Nanobody edits against an Aeromicrobium HNH endonuclease

The starting design is a nanobody lying across a helix and a neighbouring strand of its target, an HNH endonuclease from Aeromicrobium. Every structure and outcome here is a computed prediction, not an assay result.

Target: MSTTSRFSEETRAVILARAGYCCELCGRSSRIWSGWSVHHRRPARMGGDRRPETRGAANGVLLCGSGVDGCHGWIESHPAEARGKGLILRRDEIPAEVVVELKRGAVLLDDRGGFELAA

Starting design: EVQLLESGGGLVQPGGSLRLSCAASGRTGSIFLMGWFRQAPGKGREFVATILWSTGSTYYGDSVKGRFTISRDNSKNTAYLQMNSLRAEDTAVYYCAAATEEESESSSEILSFYWGQGTQVTVSS

Here is the predicted structure of the unmutated complex.
């Protein structure tokens, strides 16, 4: 991932605190396994993505696993279903405007580490 | 590899105070965040407090805001949790944690979490 598209340390900390340090998709606690992912819902391509929402907290979700196991592995092997849950976004979607289905329910995330139920 | 050693737990009366310490050793240079979590009997693990290592910014769980304060001493690779106005519901095993960032070329930023052995805090009259 390009450094221009990485979350700042502050934004990463906000995402982790929002998650309560548990996987936001399945609720699994971080203590149970090694390797975790802060997943970019709208991925940055090689060369980065200069739009500010790419690095905002609404674009990130904490997932268990590291690409081959856990919820991160599930996303990699089930992209259509992940897209249906709002976990993978198209290039023209704004993360804070797209509902994501998490363990806590269907929510809209904001860029300050908050969320609202999208009932 | 990071090793974490907690200390400072014990038995305290309601309204009392305790100070927990967590010393990090090993390859500590990649730590970007340290903090505490707790687990009461029969319950899941609860986020308590974390601190960014570089800036000192702090984050707290709702149940402890205003009563607990997390701090750090970078020269000792040590984080501290000052627990004031303790209540019976604060009784738990408190686990120190540290997060390190791994290099990644994927769409996700990979983290490793390291955990201490746990220290018991019991609030009882």
């Amino acid at each position: 991932m390009s450094t221009t598209s990485r979350f700042s340390e502050e934004t990463r900390a906000v995402i982790l605190a929002r998650a309560g340090y548990c996987c936001e998709l399945c609720g699994r606690s971080s203590r149970i396994w090694s390797g975790w992912s802060v997943h970019h819902r709208r991925p940055a391509r090689m060369g980065g993505d200069r739009r500010p929402e790419t690095r905002g907290a609404a674009n990130g979700v904490l997932l268990c696993g590291s690409g081959v196991d856990g919820c991160h592995g599930w996303i990699e092997s089930h992209p259509a279903e992940a897209r249906g849950k709002g976990l993978i976004l198209r290039r023209d979607e704004i993360p804070a405007e797209v509902v994501v289905e998490l363990k806590r329910g269907a929510v809209l995330l904001d860029d300050r580490g908050g969320f609202e139920l999208a009932a | 590899e990071v090793q974490l050693l907690e200390s400072g737990g014990g038995l305290v009366q309601p309204g009392g105070s305790l100070r927990l310490s967590c010393a990090a050793s090993g390859r500590t240079g990649s730590i970007f965040l340290m903090g505490w979590f707790r687990q009461a009997p029969g319950k899941g693990r609860e986020f308590v407090a974390t601190i960014l290592w570089s800036t000192g910014s702090t984050y707290y769980g709702d149940s402890v805001k205003g009563r607990f304060t997390i701090s750090r001493d970078n020269s000792k690779n040590t984080a501290y949790l000052q627990m004031n106005s303790l209540r019976a519901e604060d009784t738990a095993v408190y686990y120190c944690a540290a997060a390190t960032e791994e290099e990644s070329e994927s769409s996700s930023e990979i983290l490793s979490f390291y955990w201490g052995q746990g220290t018991q805090v019991t609030v009882s009259s």

The binder's CDR1 and CDR2 loops meet the target helix from Glu9 to Ala17, and its framework helps cover target Tyr21. CDR3 pairs backbones with target Trp36, Val38 and His40 and forms salt bridges to target Arg6 and Arg12. Numbering is sequential along each chain, not an antibody scheme. Each variant is built on and compared with the best design so far; edited residues are the binder's, and their partners are the target's.

Is predicted binding diminished with aspartate in place of Ser54, isoleucine in place of both Thr55 and Ser57, and proline in place of Leu111? The serines hydrogen-bond to Glu9 and Glu10, Thr55 grazes Glu10, and Leu111 contacts Leu16, Val38 and the Trp36 backbone.

Prediction: Yes, greatly diminished, with no reliable pose. Aspartate may repel Glu9, isoleucine lacks serine's hydroxyl, and proline has no backbone NH for strand pairing.

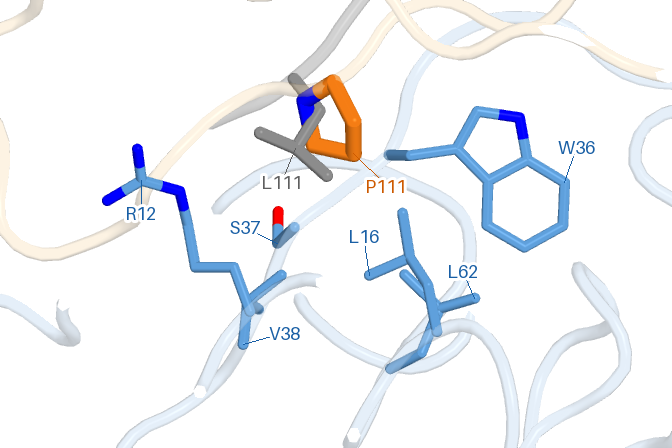
Proline in place of Leu111 near target Leu16, Trp36 and Val38, with the old side chain gray, the new orange and target residues blue. These views use one predicted model apiece and draw its polar contacts as dashes; the text counts only contacts that most of the models share.

Is the nanobody predicted to bind better with aspartate in place of Phe32, phenylalanine in place of Leu33, glutamate in place of Ser104 and histidine in place of Glu109? Phe32 rests on Arg12 and Leu16, Leu33 on Ala13 and Tyr21; Ser104 brushes Arg6, and Glu109 bridges to Arg12.

Prediction: No, worse. Asp32 and Glu104 gain salt bridges, but Asp32 sits near Glu9 and His109 loses the Arg12 bridge, which may outweigh them.

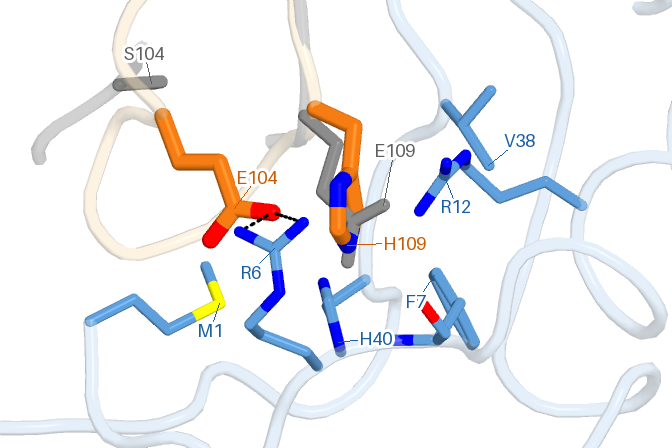
Histidine in place of Glu109 and glutamate in place of Ser104, with target Arg6, Phe7 and Arg12.

Briefly: tyrosine in place of both Leu52 and Ile110, isoleucine in place of Glu105, valine in place of Glu109, and predicted binding? Leu52 lies against Glu9, Glu10 and Ala13, Ile110 touches Ser66, Glu105 skims Met1, and Glu109 pairs with Arg12.

Prediction: The edits severely impair it, leaving no dependable pose. Crowding at 52 and lost charge at 109 are plausible causes.

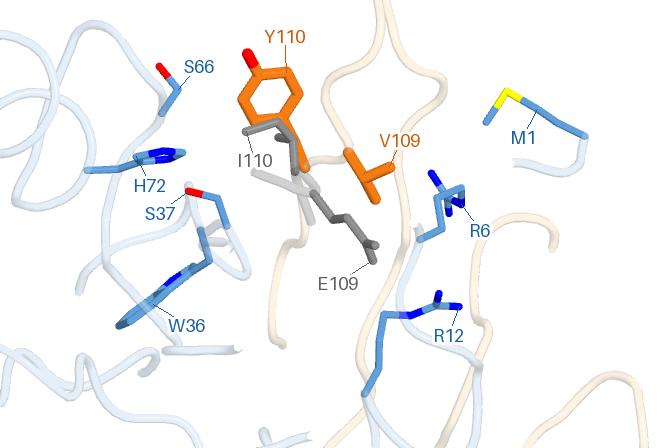
Valine in place of Glu109 and tyrosine in place of Ile110, with target Arg12, Ser37 and Ser66.

Might phenylalanine in place of Leu52 and proline in place of Ile110 be expected to weaken binding? The old residues touch the helix and Ser66, respectively.

Prediction: Yes, much poorer binding is expected. Phe52 keeps leucine's partners, but binder Ser57 and Tyr59 lose their bonds to Glu10, suggesting the ring displaces CDR2. Pro110 makes little contact and may distort the strand pairing.

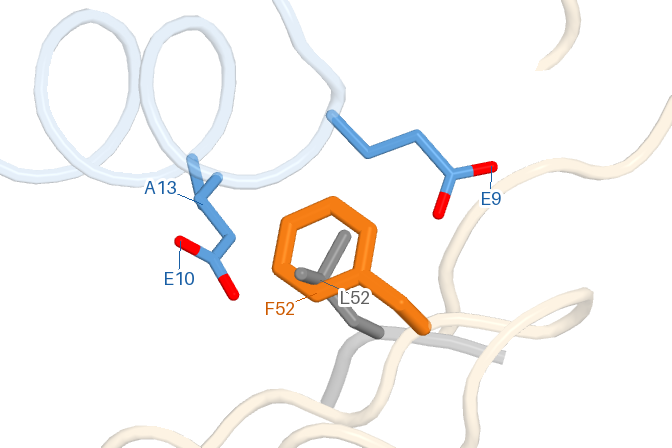
Phenylalanine in place of Leu52, beside target Glu9, Glu10 and Ala13.

What's the verdict on asparagine in place of Ser107 and aspartate in place of Glu109? Ser107 bonds to His40 through its backbone; Glu109 reaches Arg12, Phe7 and Val38, among others.

Prediction: Favourable: modelled binding improves, and both edits carry forward. Asn107 adds contact with Pro43 and a hydrogen bond to the Ala44 backbone, a possible source of the gain. The shorter Asp109 touches less but retains the Arg12 bridge and Val38 pairing.

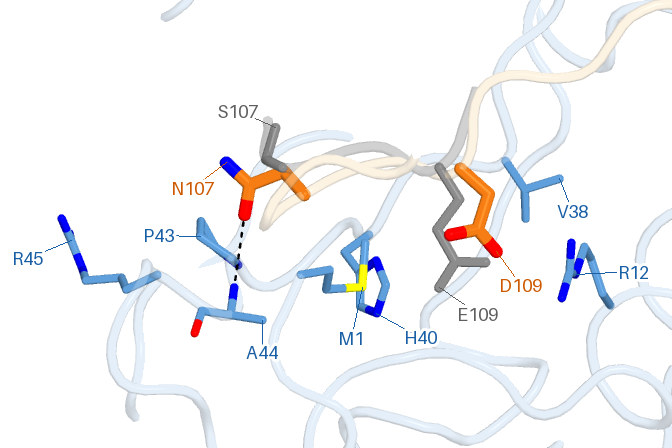
Aspartate in place of Glu109 and asparagine in place of Ser107, with target Arg12, His40, Pro43 and Ala44.

Is computed binding diminished with arginine in place of Ser54, glutamine in place of Thr55 and serine in place of Phe113? Ser54 bonds to Glu9, Thr55 grazes Glu10, and Phe113 covers Tyr21, Ser30 and Trp36.

Prediction: Yes, diminished, although Arg54 forms a salt bridge with Glu9. Ser113 bonds to Trp36 but leaves Tyr21, so lost hydrophobic contact may contribute.

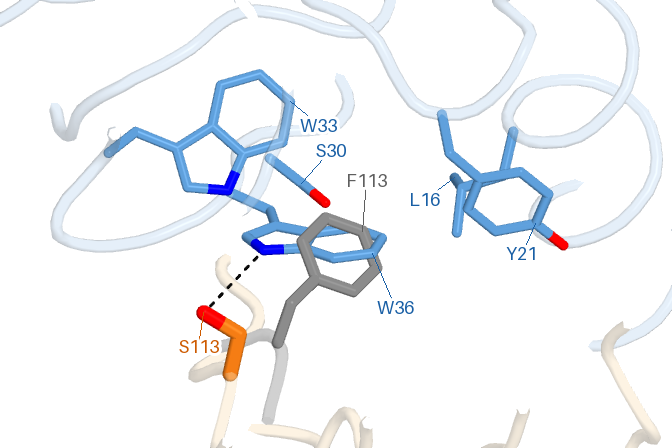
Serine in place of Phe113, with target Tyr21, Ser30 and Trp36.

Is the nanobody expected to bind better with lysine in place of Tyr59, arginine in place of Ile110 and tyrosine in place of Phe113? Tyr59 bonds to Glu10 and lies on the helix, Ile110 now touches Ser37, and Phe113 covers Tyr21 and Trp36.

Prediction: No, worse. Tyr113 still covers both rings and Arg110 bonds to the Trp36 backbone, but Lys59 finds no lasting partner, perhaps loosening the hold on the helix.

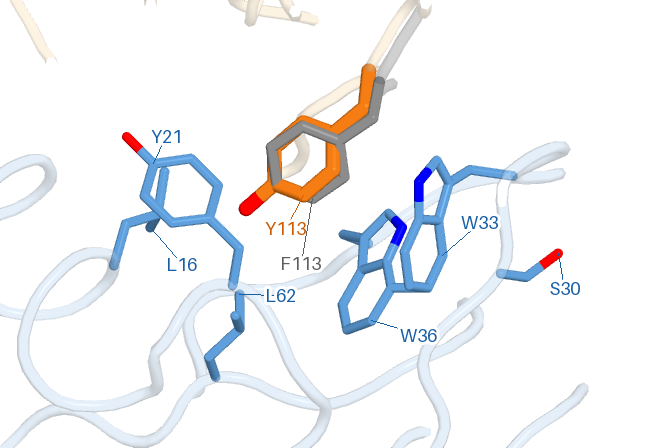
Tyrosine in place of Phe113, with target Leu16, Tyr21 and Trp36.

Briefly: alanine in place of Ser106, valine in place of Phe113, and modelled binding? Ser106 only skims Met1; Phe113 spans Tyr21, Ser30 and Trp36.

Prediction: Little effect, and the edits are not kept. Val113 retains only Tyr21, which binder Leu33 and Ala97 also contact here, possibly compensating.

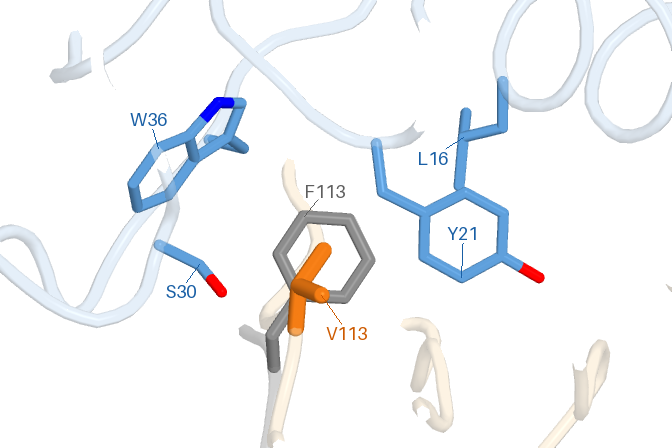
Valine in place of Phe113, with target Tyr21 and Trp36.

Might histidine in place of Leu52, glutamate in place of Asp109 and tryptophan in place of Leu111 be expected to weaken binding? The old residues sit against the helix, Arg12, and Leu16 and Val38, respectively.

Prediction: Yes, far poorer binding is expected. Glu109 and Trp111 reach more partners, but binder Phe32 loses Leu16 and binder Thr50 loses its packing against Tyr21. The new rings may wedge the surfaces apart.

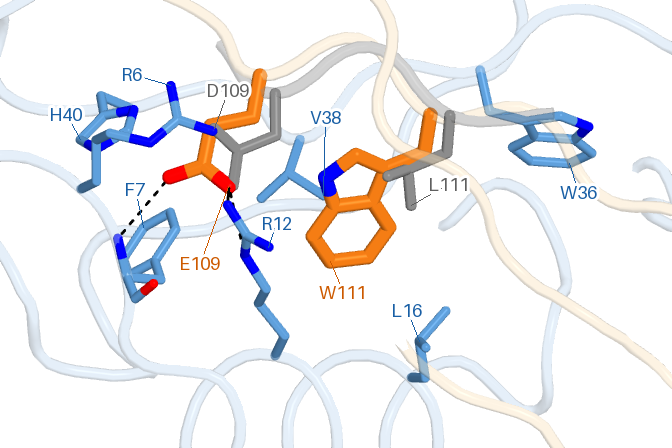
Glutamate in place of Asp109 and tryptophan in place of Leu111, with target Arg12, Leu16 and Val38.

What's the verdict on alanine in place of Leu33, valine in place of Leu52 and serine in place of Thr55? Leu33 now just brushes Ala13 and Tyr21, Leu52 lies on the helix, and Thr55 grazes Glu10.

Prediction: Favourable, with stronger computed binding; all three carry forward. Val52 keeps leucine's partners and Ser55 gains a hydrogen bond to Glu10. Smaller side chains may let the helix settle closer.

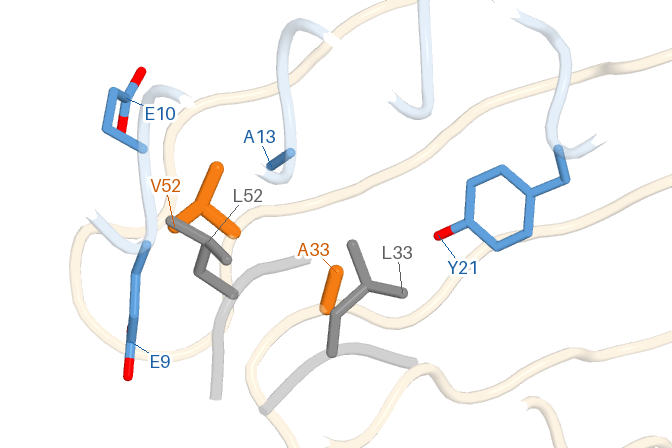
Valine in place of Leu52 and alanine in place of Leu33, with target Glu10, Ala13 and Tyr21.

Is predicted binding diminished with tyrosine in place of Phe32, lysine in place of Ser54, alanine in place of Ser108 and serine in place of Leu111? Phe32 rests on the helix, the serines bond to Glu9 and His72, and Leu111 contacts Trp36 and Val38.

Prediction: Yes, diminished. Tyr32 keeps its partners, but both serine hydrogen bonds vanish and Ser111 retains only its backbone pairing. Any of these losses could matter.

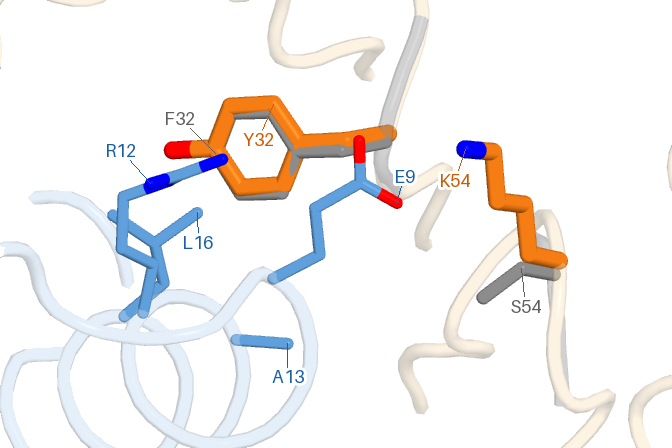
Tyrosine in place of Phe32 and lysine in place of Ser54, with target Glu9, Arg12 and Leu16.

Is the nanobody predicted to bind better with tyrosine in place of Phe32, serine in place of Gly35, proline in place of Val52 and serine in place of Tyr59? Gly35 brushes Tyr21; the others lie on the helix, Tyr59 bonding to Glu10.

Prediction: No, worse. Ser35 gains a hydrogen bond to Tyr21 while binder Thr50 loses one. Tyr32 and Pro52 keep their partners, but Ser59 has none, again suggesting that tyrosine matters there.

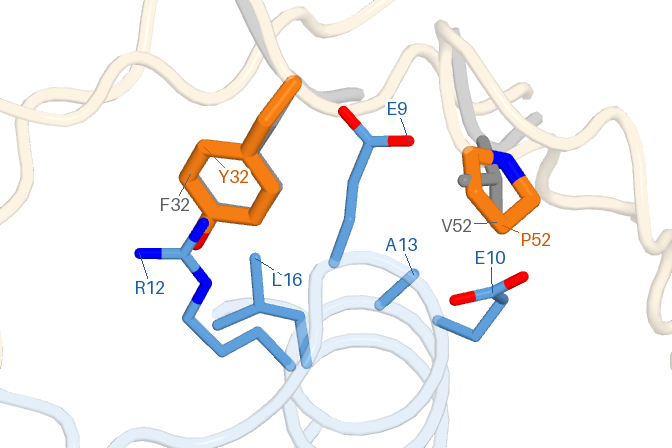
Tyrosine in place of Phe32 and proline in place of Val52, with target Glu9, Glu10, Arg12 and Leu16.

Briefly: aspartate in place of both Glu101 and Ser106, glycine in place of Glu103, isoleucine in place of Leu111, and computed binding? Glu101 bridges Arg6 and Arg12, Glu103 and Ser106 make little or no contact, and Leu111 touches Trp36 and Val38.

Prediction: The edits improve it and carry forward. Asp101 keeps both bridges, Ile111 reaches Leu16, and binder Asn107 and Asp109 add bonds to the His40 and Phe7 backbones. CDR3 may seat better overall, though no edit is isolated.

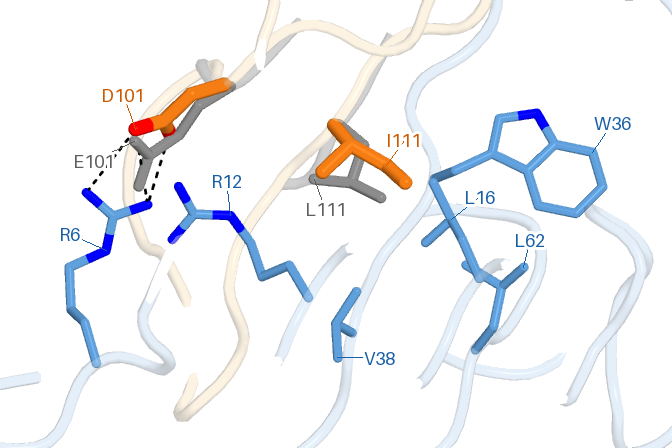
Isoleucine in place of Leu111 and aspartate in place of Glu101, with target Arg6, Arg12, Leu16 and Trp36.

Might glutamate in place of Asp106 and leucine in place of Ile111 be expected to weaken binding? Asp106 skims Gly67, His72 and Glu76; Ile111 contacts Leu16 and Trp36.

Prediction: No; binding should be similar, and neither edit is kept. Leu111 holds both partners and adds Ser37, so either isomer seems to fit.

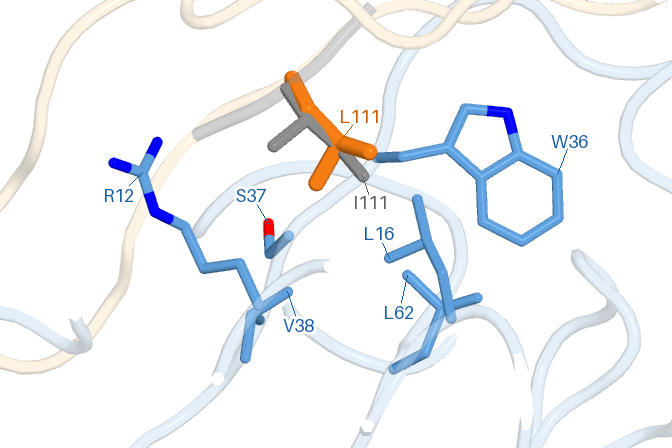
Leucine in place of Ile111, with target Leu16, Trp36 and Ser37.

What's the verdict on aspartate in place of Ser55, glycine in place of Ala99, glutamate in place of Asp106 and serine in place of Asp109? Ser55 bonds to Glu10, Ala99 brushes Leu16, Asp106 is peripheral, and Asp109 bridges Arg6 and Arg12.

Prediction: Unfavourable, with weaker binding expected. Ser109 loses both bridges and Asp55 brings negative charge beside Glu10, both likely costs.

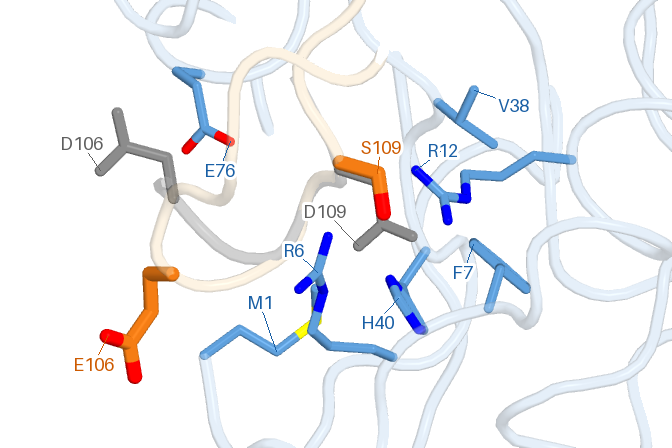
Serine in place of Asp109 and glutamate in place of Asp106, with target Arg6, Arg12 and Glu76.

Is modelled binding diminished with glutamate in place of Asp106 and tyrosine in place of Ile110? Both old residues touch only lightly, Ile110 near Trp36 and Ser37.

Prediction: No, it is essentially undiminished, and the edits are not kept. Glu106 bonds to the backbone of target Arg45 and Met46, and Tyr110 meets Ser37, Ser66 and His72. Binder Ser104 and Asn107 lose bonds to Arg6 and His40, perhaps cancelling the gains.

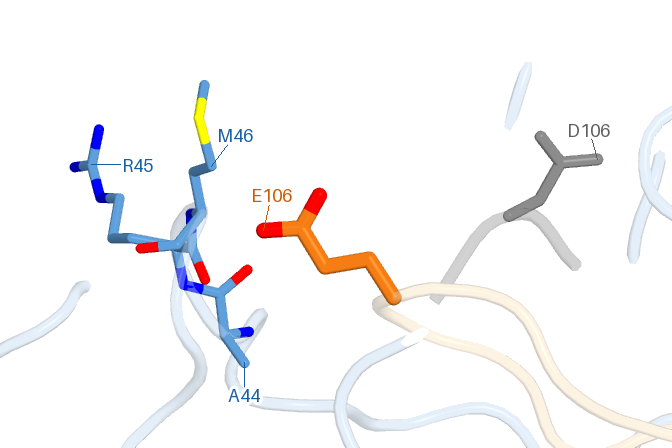
Glutamate in place of Asp106, with target Ala44, Arg45 and Met46 and the old binder laid onto the new pose.

The best design overall combines Ala33, Val52, Ser55, Asp101, Gly103, Asp106, Asn107, Asp109 and Ile111. It is predicted to bind far better than the start, with a confidently modelled interface.

Final design: EVQLLESGGGLVQPGGSLRLSCAASGRTGSIFAMGWFRQAPGKGREFVATIVWSSGSTYYGDSVKGRFTISRDNSKNTAYLQMNSLRAEDTAVYYCAAATDEGSEDNSDIISFYWGQGTQVTVSS

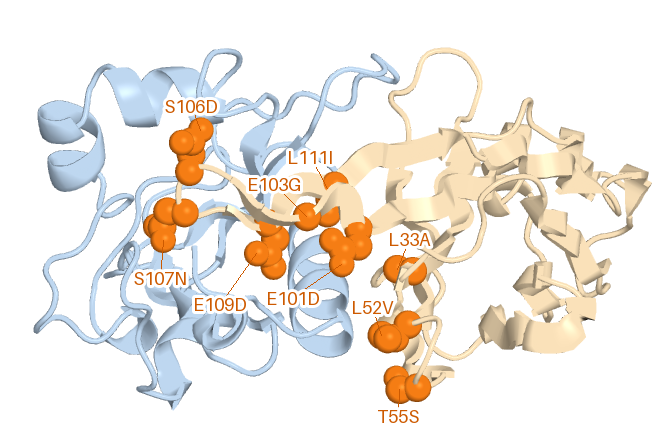
The final complex, with the target pale blue, the binder pale orange and side chains that differ from the start as orange spheres.

Since edits came in groups, single-position lessons are inferences. Against the target helix, the predictions favor binder Phe32, a compact valine at 52, and hydroxyls facing target Glu9 and Glu10: serines at 54, 55 and 57 and tyrosine at 59. In CDR3 they favor aspartates at 101 and 109 for target Arg6 and Arg12, asparagine at 107, serine at 108 for target His72, isoleucine or leucine at 111, and a nonpolar residue at 113 over target Tyr21. They disfavor aromatic rings at 52, charges at 54, an acid at 55, losing the acid at 109, and proline at 110 or 111, where CDR3 runs along the target strand.